Client: A lysine on a loop of my target, the bacterial acyl-CoA thioester hydrolase YbgC, sits surrounded by antibody side chains in the starting model. The target sequence is: MNKNIIKKKIYYHDTDAGGVVYYANYLKYFEEGRTQYFETKGIFTEELLKEGIAFVVAKAEIEYKKPVRYKESIDIITGIEEIRNSSVVFYQEVFKGKNLCCRARIVVVCVNKNMKPIRIPEQIKKLWRALE

The starting antibody Fv, with heavy chain (HC) and light chain (LC) each numbered sequentially, is: VH: EVQLVESGGGVVQPGGSLRLSCAVSGFTVSDYYMHWVRQAPGKGLDWVSLIDPDGGDTYYADSVKGRFTISRDSSKNSLYLQMNSLRTEDTALYYCAKERPSTTNVIINALDIWGQGTMVTVSS VL: DIQMTQSPSSLSASVGDRVTITCRASQSIYYDLNWYQQKPGKAPKLLIYVTSKLQSGVPSRFSGSGSGTDFTLTISSLQPEDFATYYCQQGRLLPFTFGPGTKVDIK

Predicted structure:
Amino acid sequence: MNKNIIKKKIYYHDTDAGGVVYYANYLKYFEEGRTQYFETKGIFTEELLKEGIAFVVAKAEIEYKKPVRYKESIDIITGIEEIRNSSVVFYQEVFKGKNLCCRARIVVVCVNKNMKPIRIPEQIKKLWRALE
Amino acid sequence: EVQLVESGGGVVQPGGSLRLSCAVSGFTVSDYYMHWVRQAPGKGLDWVSLIDPDGGDTYYADSVKGRFTISRDSSKNSLYLQMNSLRTEDTALYYCAKERPSTTNVIINALDIWGQGTMVTVSS
Amino acid sequence: DIQMTQSPSSLSASVGDRVTITCRASQSIYYDLNWYQQKPGKAPKLLIYVTSKLQSGVPSRFSGSGSGTDFTLTISSLQPEDFATYYCQQGRLLPFTFGPGTKVDIK
């Protein structure tokens, strides 16, 4: 099992008028988490694009548990829940200290340049299954 | 030499109060997550409370919320558990424990250093 | 709350035996499982953290495996000092919860 952790401090631009992280911004934090997760496994989005391969979000299920406020620090956690033939399910979370603030299941689909689903290359699946 | 030494346990009637202390040596108490864990006689382990490093946010098991308060005193390098409105089911050996630090890639919520415990008995 | 169970509740074994203890979580905890050893009259001692990582000073005969909801602690060749009660603990979500323990006795 591999988890990736991004540590982030919340700034004014992250918050809404109520002083808490705007709910849609969690999707941006999760995208950053998935990008770093790929990169720690040697998988780079720009190189995949040269080969006509991309991963696009097909579904996001998100639960908002506790608010996060300006200048608070969070951990953005990314791991894989399930690897399918043409998609992968990420399990992603945001913690403030020991408090779970947000969690999500995010399905990304492997696609070609025409946005049609294709099989995930086997060497990518092997890299994701390699436990450290 | 790392050591945690609990004190302040005793016998108290239901509804009473006790204050447990944990003297810390070998590390600075405010640098790590610190926990209280209890063990009723002949039973398993039951997590009670923790306090964050530096900022000191506190967390409690539902069974003790509103009755117990975890705190620390950096000048005495000590951890405390104030226990109010004690119940017979709070009878246990109370341990203080230090959390193992997490790494960049691995979150570890494990307790690597434990004290010997101090016994709290709540009975009439 | 995440409930932890352990199996068996107790076992008897001889020195040199291979011992296996299982732990199950009520929901996925991914790899966030820790193992502790407790001898009578003593505090618990961390053995294994994050499923399979050995704590410093713990003998290599101890190993851990599993993921998701099912986890195993293995002692490859039981030694006299290994007779104790073993607890699993999930480190995923508050409240952190422990299994009920497995007592390993000399046969």
């Amino acid at each position: 099992m591999n988890k990736n952790i991004i540590k982030k401090k919340i700034y004014y631009h992250d918050t809404d008028a109520g002083g808490v992280v705007y709910y849609a911004n969690y999707l941006k934090y999760f995208e950053e988490g998935r990008t770093q997760y790929f990169e720690t496994k040697g998988i780079f989005t720009e190189e995949l694009l040269k080969e006509g391969i991309a991963f696009v979000v097909a579904k996001a299920e998100i639960e908002y548990k506790k608010p996060v406020r300006y200048k608070e620090s969070i951990d953005i956690i990314t791991g894989i829940e399930e690897i399918r033939n043409s998609s992968v399910v990420f399990y992603q979370e945001v913690f403030k200290g020991k408090n779970l603030c947000c969690r999500a299941r995010i399905v990304v689909v492997c696609v070609n340049k025409n946005m049609k689903p294709i099989r995930i290359p086997e060497q990518i699946k092997k890299l994701w299954r390699a436990l450290e | 030499e790392v050591q945690l030494v609990e004190s302040g346990g005793g016998v108290v009637q239901p509804g009473g109060s006790l204050r447990l202390s944990c003297a810390v040596s070998g590390f600075t108490v405010s640098d790590y997550y610190m926990h209280w864990v209890r063990q009723a006689p002949g039973k398993g382990l039951d997590w009670v409370s923790l306090i964050d490093p530096d900022g000191g946010d506190t967390y409690y098991a539902d069974s003790v919320k509103g009755r117990f308060t975890i705190s620390r005193d950096s000048s005495k390098n000590s951890l405390y558990l104030q226990m109010n409105s004690l119940r017979t089911e709070d009878t246990a050996l109370y341990y203080c424990a230090k959390e193992r630090p997490s790494t960049t890639n691995v979150i570890i919520n494990a307790l690597d250093i434990w004290g010997q415990g101090t016994m709290v008995t709540v009975s009439s | 709350d995440i409930q932890m169970t352990q199996s068996p509740s107790s076992l008897s074994a001889s020195v040199g035996d291979r011992v296996t203890i299982t732990c199950r979580a009520s929901q996925s905890i991914y790899y966030d499982l820790n193992w502790y050893q407790q001898k009578p009259g003593k505090a618990p001692k961390l053995l294994i953290y994050v499923t399979s990582k050995l704590q410093s000073g713990v003998p290599s005969r101890f190993s851990g495996s599993g993921s998701g909801t099912d986890f195993t602690l293995t002692i490859s060749s039981l030694q006299p000092e290994d007779f104790a009660t073993y607890y699993c603990q999930q480190g995923r979500l508050l409240p952190f919860t422990f299994g009920p323990g497995t007592k390993v006795d000399i046969k």

What holds that lysine?

Consultant: That is target Lys98. HC Glu99 forms a salt bridge with it, HC Asn109 hydrogen-bonds to it, and HC Tyr59 bonds to its backbone, while HC Tyr33, HC Leu50 and LC Leu94 lie against it. Elsewhere, CDR-H3 and CDR-L1 reach the target's N-terminus, and CDR-L3 rests on its strands. All structures and binding outcomes here are predictions, with no affinity measurements behind them.

Client: Each design builds on the best so far, the parent sequence. What happens with tryptophan in place of both HC Thr104 and HC Asn105, in CDR-H3?

Consultant: The pair is predicted to impair binding severely. The original residues only graze the target, both at Ile5 and HC Asn105 also at Lys3. With the tryptophans, no reliable complex emerges. Two bulky neighbouring rings may crowd the loop, but neither swap can be blamed individually.

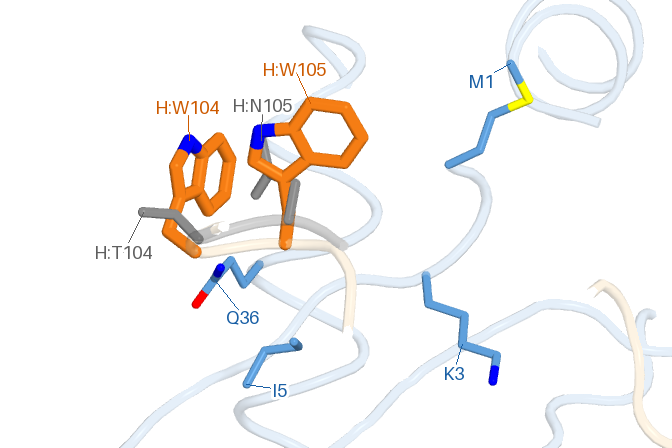
Tryptophans in place of HC Thr104 and HC Asn105 near target Met1, Lys3, Ile5 and Gln36, with old side chains gray, new ones orange and target residues blue. Only one of the repeated predictions is pictured each time, with dashes for its possible hydrogen bonds; the text goes by what most predictions agree on, which may be fewer bonds.

Client: And isoleucine in place of HC Thr104, with phenylalanine in place of LC Leu93 in CDR-L3?

Consultant: This design is predicted to impair binding greatly. In the parent sequence, HC Thr104 skims target Ile5, while LC Leu93 nestles against target Phe95 and Leu100. Both swaps offer hydrophobic surface, yet the antibody cannot be placed with confidence, and this design alone does not show which is responsible.

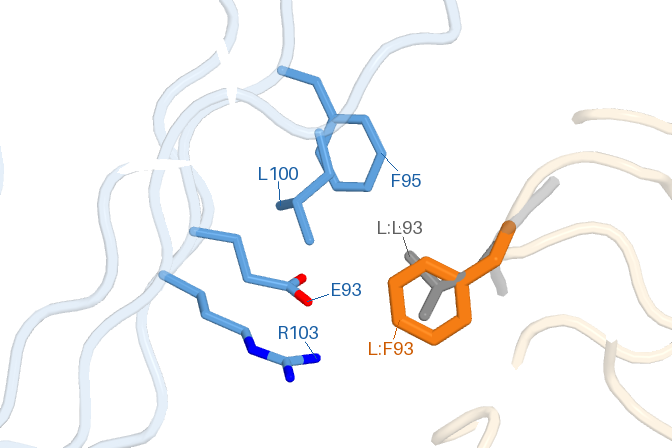
Phenylalanine in place of LC Leu93, with target Glu93, Phe95, Leu100 and Arg103.

Client: What about arginine in place of LC Lys53, in CDR-L2, and aspartate in place of LC Leu93?

Consultant: Together they are predicted to impair binding sharply, and the pose becomes uncertain. The arginine keeps the positive charge of a lysine that just reaches target Glu132. The aspartate brings a charge to the greasy patch of target Phe95 and Leu100, where shedding its water would be costly. That makes it the likelier cause, though only by inference.

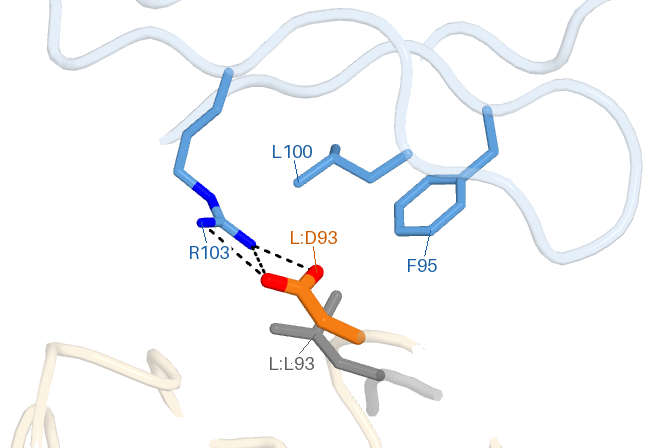
Aspartate in place of LC Leu93, with target Phe95, Leu100 and Arg103.

Client: Next door, how does tryptophan in place of LC Leu94 fare?

Consultant: It is predicted to leave binding about the same. The leucine lies against target Lys98, whereas the larger tryptophan only brushes it. Close contact from this position seems dispensable, and the parent sequence stays.

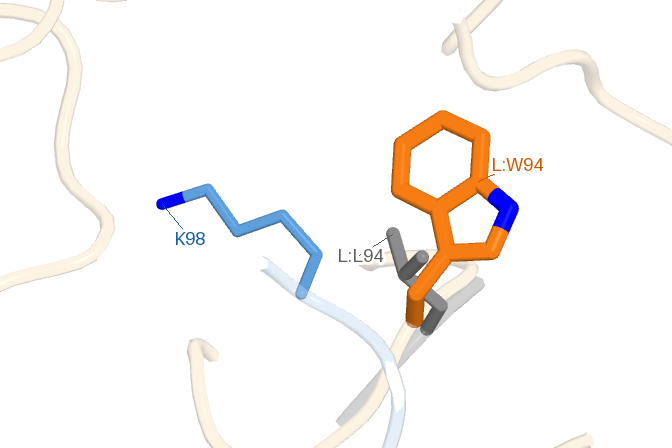
Tryptophan in place of LC Leu94, beside target Lys98.

Client: Suppose we put glutamate in place of HC Tyr33, in CDR-H1.

Consultant: Predicted binding is essentially unchanged. Like the tyrosine, the glutamate rests against target Lys98, but it forms no salt bridge despite its opposite charge. A backbone hydrogen bond appears between HC Asn105 and target Lys3 without a net gain, so the swap is not kept.

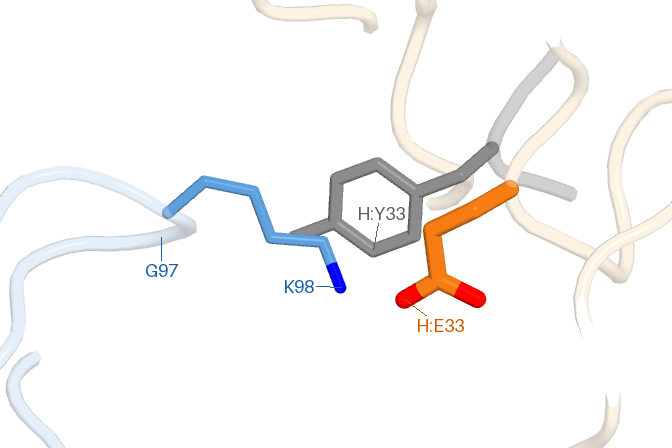
Glutamate in place of HC Tyr33, with target Gly97 and Lys98.

Client: How about leucine in place of HC Tyr33, plus glutamate in place of LC Tyr31 in CDR-L1?

Consultant: The pair is predicted neither to improve nor to impair binding. The leucine maintains contact with target Lys98, suggesting that an aromatic ring is optional there. LC Tyr31 lies against target Met1 and bonds to its backbone, while the glutamate hardly reaches it. A new hydrogen bond from LC Tyr30 to target Glu81 may compensate. Neither swap is carried forward.

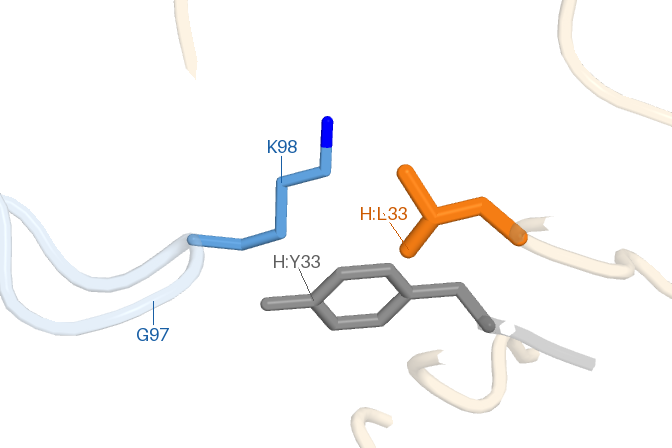
Leucine in place of HC Tyr33, with target Gly97 and Lys98.

Client: What does phenylalanine in place of LC Leu93 do by itself?

Consultant: Even alone, it is predicted to impair binding heavily. The leucine's fit against target Phe95 and Leu100 gives way to a complex too uncertain to interpret. This swap could therefore account for the earlier result with isoleucine at HC 104. The patch apparently needs a particular shape as well as hydrophobicity, and a rigid ring may not fit.

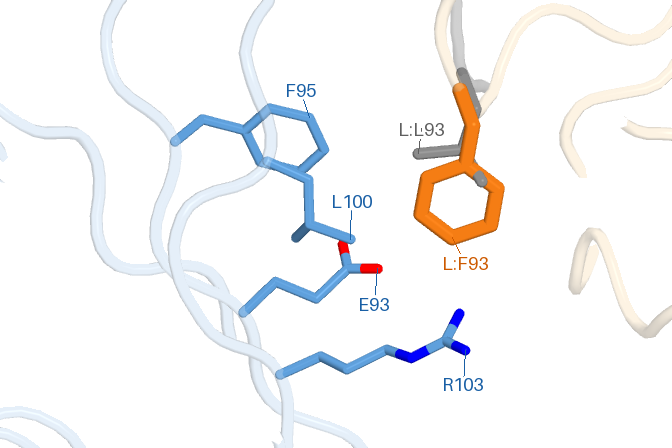
Phenylalanine alone in place of LC Leu93, with target Glu93, Phe95, Leu100 and Arg103.

Client: And tyrosine in place of HC Glu99, in CDR-H3?

Consultant: That is predicted to impair binding drastically, leaving no trustworthy pose. A neutral ring cannot reproduce the glutamate's salt bridge with target Lys98. A lysine this enclosed probably needs a countercharge, although the added bulk could also matter.

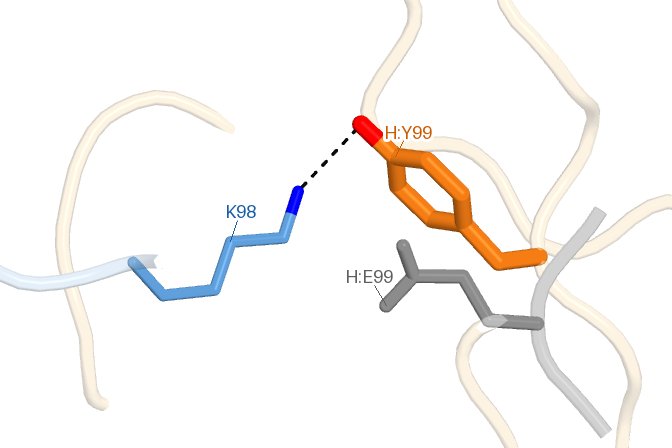
Tyrosine in place of HC Glu99, beside target Lys98.

Client: Then methionine in place of HC Glu99, with serine in place of LC Arg92 in CDR-L3?

Consultant: These swaps are predicted to impair binding, and the placement is again unreliable. Methionine is closer to glutamate in size but offers target Lys98 no charge. Serine gives up the arginine's salt bridge with target Glu93 and is too short to match its contact with target Tyr91. The result fits a need for the acid at HC 99, but either swap could contribute.

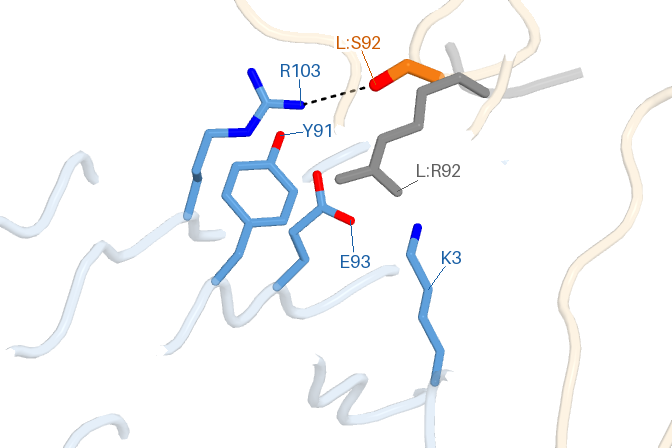
Serine in place of LC Arg92, with target Lys3, Tyr91, Glu93 and Arg103.

Client: What follows from threonine in place of HC Asn105 and histidine in place of LC Arg92?

Consultant: This design is predicted to improve binding and becomes the parent sequence. Where the asparagine only grazes the target, the threonine makes a backbone-to-backbone hydrogen bond with Lys3. The arginine pairs with target Glu93 but also sits near the like charge of target Lys3. Histidine, mostly neutral, hydrogen-bonds to that glutamate and plausibly eases the repulsion. The credit cannot be divided between the swaps.

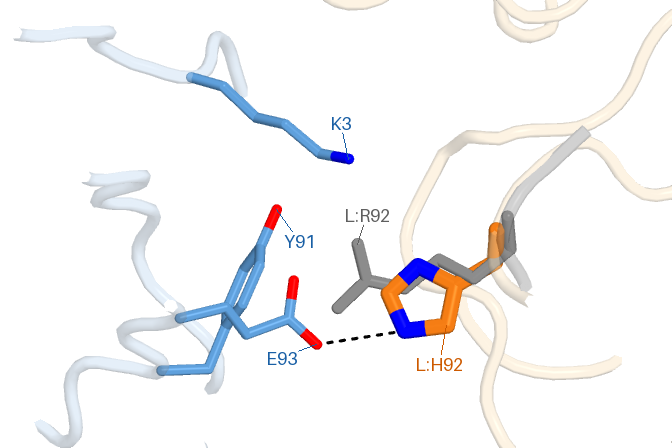
Histidine in place of LC Arg92, with target Lys3, Tyr91 and Glu93.

Client: On that parent sequence, what about phenylalanine in place of HC Ile107, in CDR-H3?

Consultant: It is predicted to improve binding further and is carried forward. The phenylalanine keeps the isoleucine's contacts with target Ile5 and Ile77, adds contact with target Lys3, and bonds to that lysine backbone to backbone. HC Thr105 now meets target Thr40, and LC Tyr30 touches target Lys3 and bonds to the backbone of target Ile80. LC His92 loses its bond to target Glu93. The broader ring probably covers this hydrophobic surface better and helps seat the loop.

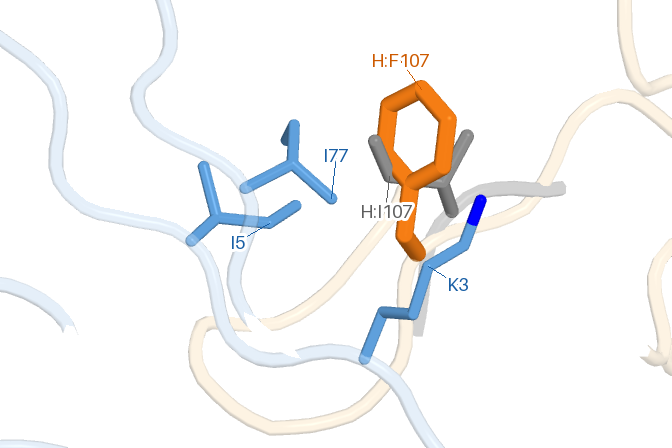
Phenylalanine in place of HC Ile107, with target Lys3, Ile5 and Ile77.

Client: What if asparagine returns in place of HC Thr105, with tyrosine in place of LC His92?

Consultant: The combination is predicted to impair binding, so it is dropped. The threonine's snug contact with target Thr40 becomes a set of glancing touches. The histidine, at this point lying against target Tyr91 and hydrogen-bonded to it, yields to a tyrosine that bonds to target Glu93 and Arg103. Meanwhile, HC Phe107 loses its backbone bond to target Lys3, and LC Tyr30 loses its hold on target Lys3 and Ile80. Those losses may outweigh the new bonds, whichever swap causes them.

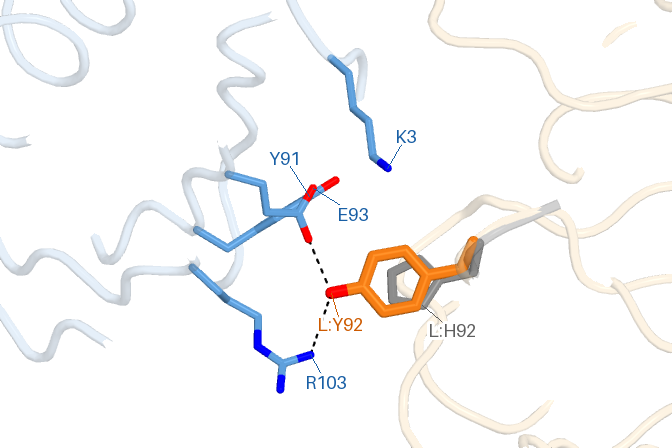
Tyrosine in place of LC His92, with target Lys3, Tyr91, Glu93 and Arg103.

Client: How does leucine in place of HC Val106, in CDR-H3, compare?

Consultant: On this parent sequence it is predicted to impair binding, and the valine stays. Either residue lies against target Asn2, so the differences are in the surroundings. HC Thr105 leaves target Thr40, HC Phe107 loses its backbone bond to target Lys3, and LC Tyr30 leaves that lysine too. New contacts with target Phe95, Glu81 and Glu93 apparently do not compensate. The longer side chain may shift the loop in this setting.

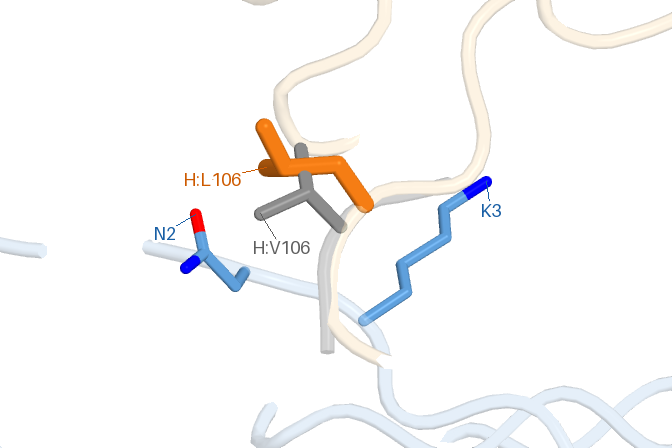
Leucine in place of HC Val106, with target Asn2 and Lys3.

Client: And leucine in place of LC Tyr30, in CDR-L1, with arginine in place of LC Lys53?

Consultant: These are predicted to improve binding, giving a new parent sequence. The tyrosine touches target Met1, Lys3, Gly79 and Ile80, whereas the leucine settles against target Glu81 and Tyr91. The lysine hydrogen-bonds to target Asn2 and the backbone of Glu132, while the arginine forms a salt bridge with Glu132. HC Thr105 gains a backbone hydrogen bond to target Asn2, and LC His92 loses its bond to target Tyr91. Either the new packing or the charge pair could drive the gain. Arginine's presence here also strengthens the suspicion about the earlier aspartate at LC 93.

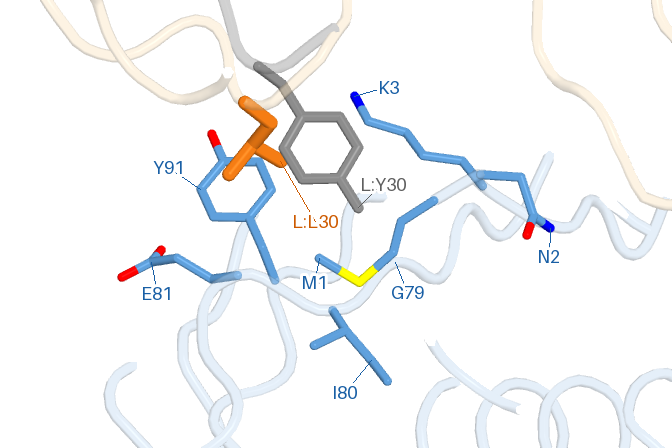
Leucine in place of LC Tyr30, with target Met1, Asn2, Lys3, Gly79, Ile80, Glu81 and Tyr91.

Client: What about arginine in place of HC Thr104, with leucine in place of HC Val106?

Consultant: Binding is predicted to stay roughly level, so neither is adopted. The arginine keeps the threonine's backbone bond with target Ile5, which needs no particular side chain. The leucine bonds backbone to backbone with target Lys3, which the valine here only skims, and LC His92 regains its bond to target Tyr91. Leucine's effect evidently depends on context, though the contacts do not reveal whether the arginine or the changed parent sequence makes the difference.

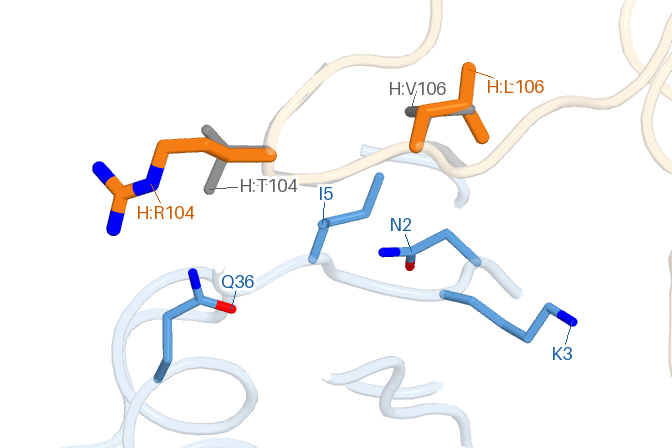
Arginine in place of HC Thr104 and leucine in place of HC Val106, with target Asn2, Lys3, Ile5 and Gln36.

Client: Which design comes out best overall?

Consultant: The one carrying HC Thr105, HC Phe107, LC Leu30, LC Arg53 and LC His92. It is predicted to improve binding greatly over the start, with a confidently modelled interface. Its sequence is: VH: EVQLVESGGGVVQPGGSLRLSCAVSGFTVSDYYMHWVRQAPGKGLDWVSLIDPDGGDTYYADSVKGRFTISRDSSKNSLYLQMNSLRTEDTALYYCAKERPSTTTVFINALDIWGQGTMVTVSS VL: DIQMTQSPSSLSASVGDRVTITCRASQSILYDLNWYQQKPGKAPKLLIYVTSRLQSGVPSRFSGSGSGTDFTLTISSLQPEDFATYYCQQGHLLPFTFGPGTKVDIK

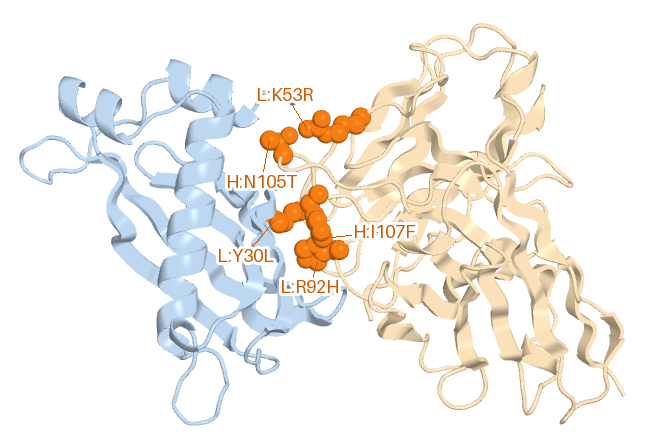
The whole final complex, with the target pale blue, the antibody pale orange and side chains that differ from the start as orange spheres.

Client: So what does this target want from a binder?

Consultant: The predictions favor an acid at HC 99 for target Lys98, supported by HC Tyr59 and HC Asn109, and leucine at LC 93 for target Phe95 and Leu100. They favor CDR-H3 running backbone to backbone along target Lys3 and Ile5, with phenylalanine at HC 107 covering target Ile5 and Ile77. LC Asp32 supplies the countercharge for target Lys3.

Other preferences come from paired swaps and are less certain: compact threonine at HC 105 with histidine at LC 92, and leucine at LC 30 with arginine at LC 53 reaching target Glu132. HC 33 and LC 94 tolerate the replacements tried but gain nothing from them.

The predictions argue against removing the charge at HC 99, putting phenylalanine or probably an acid at LC 93, and placing tryptophans at both HC 104 and 105. They also disfavor changes that pull CDR-H3 off the target's N-terminal backbone, even when new contacts appear elsewhere.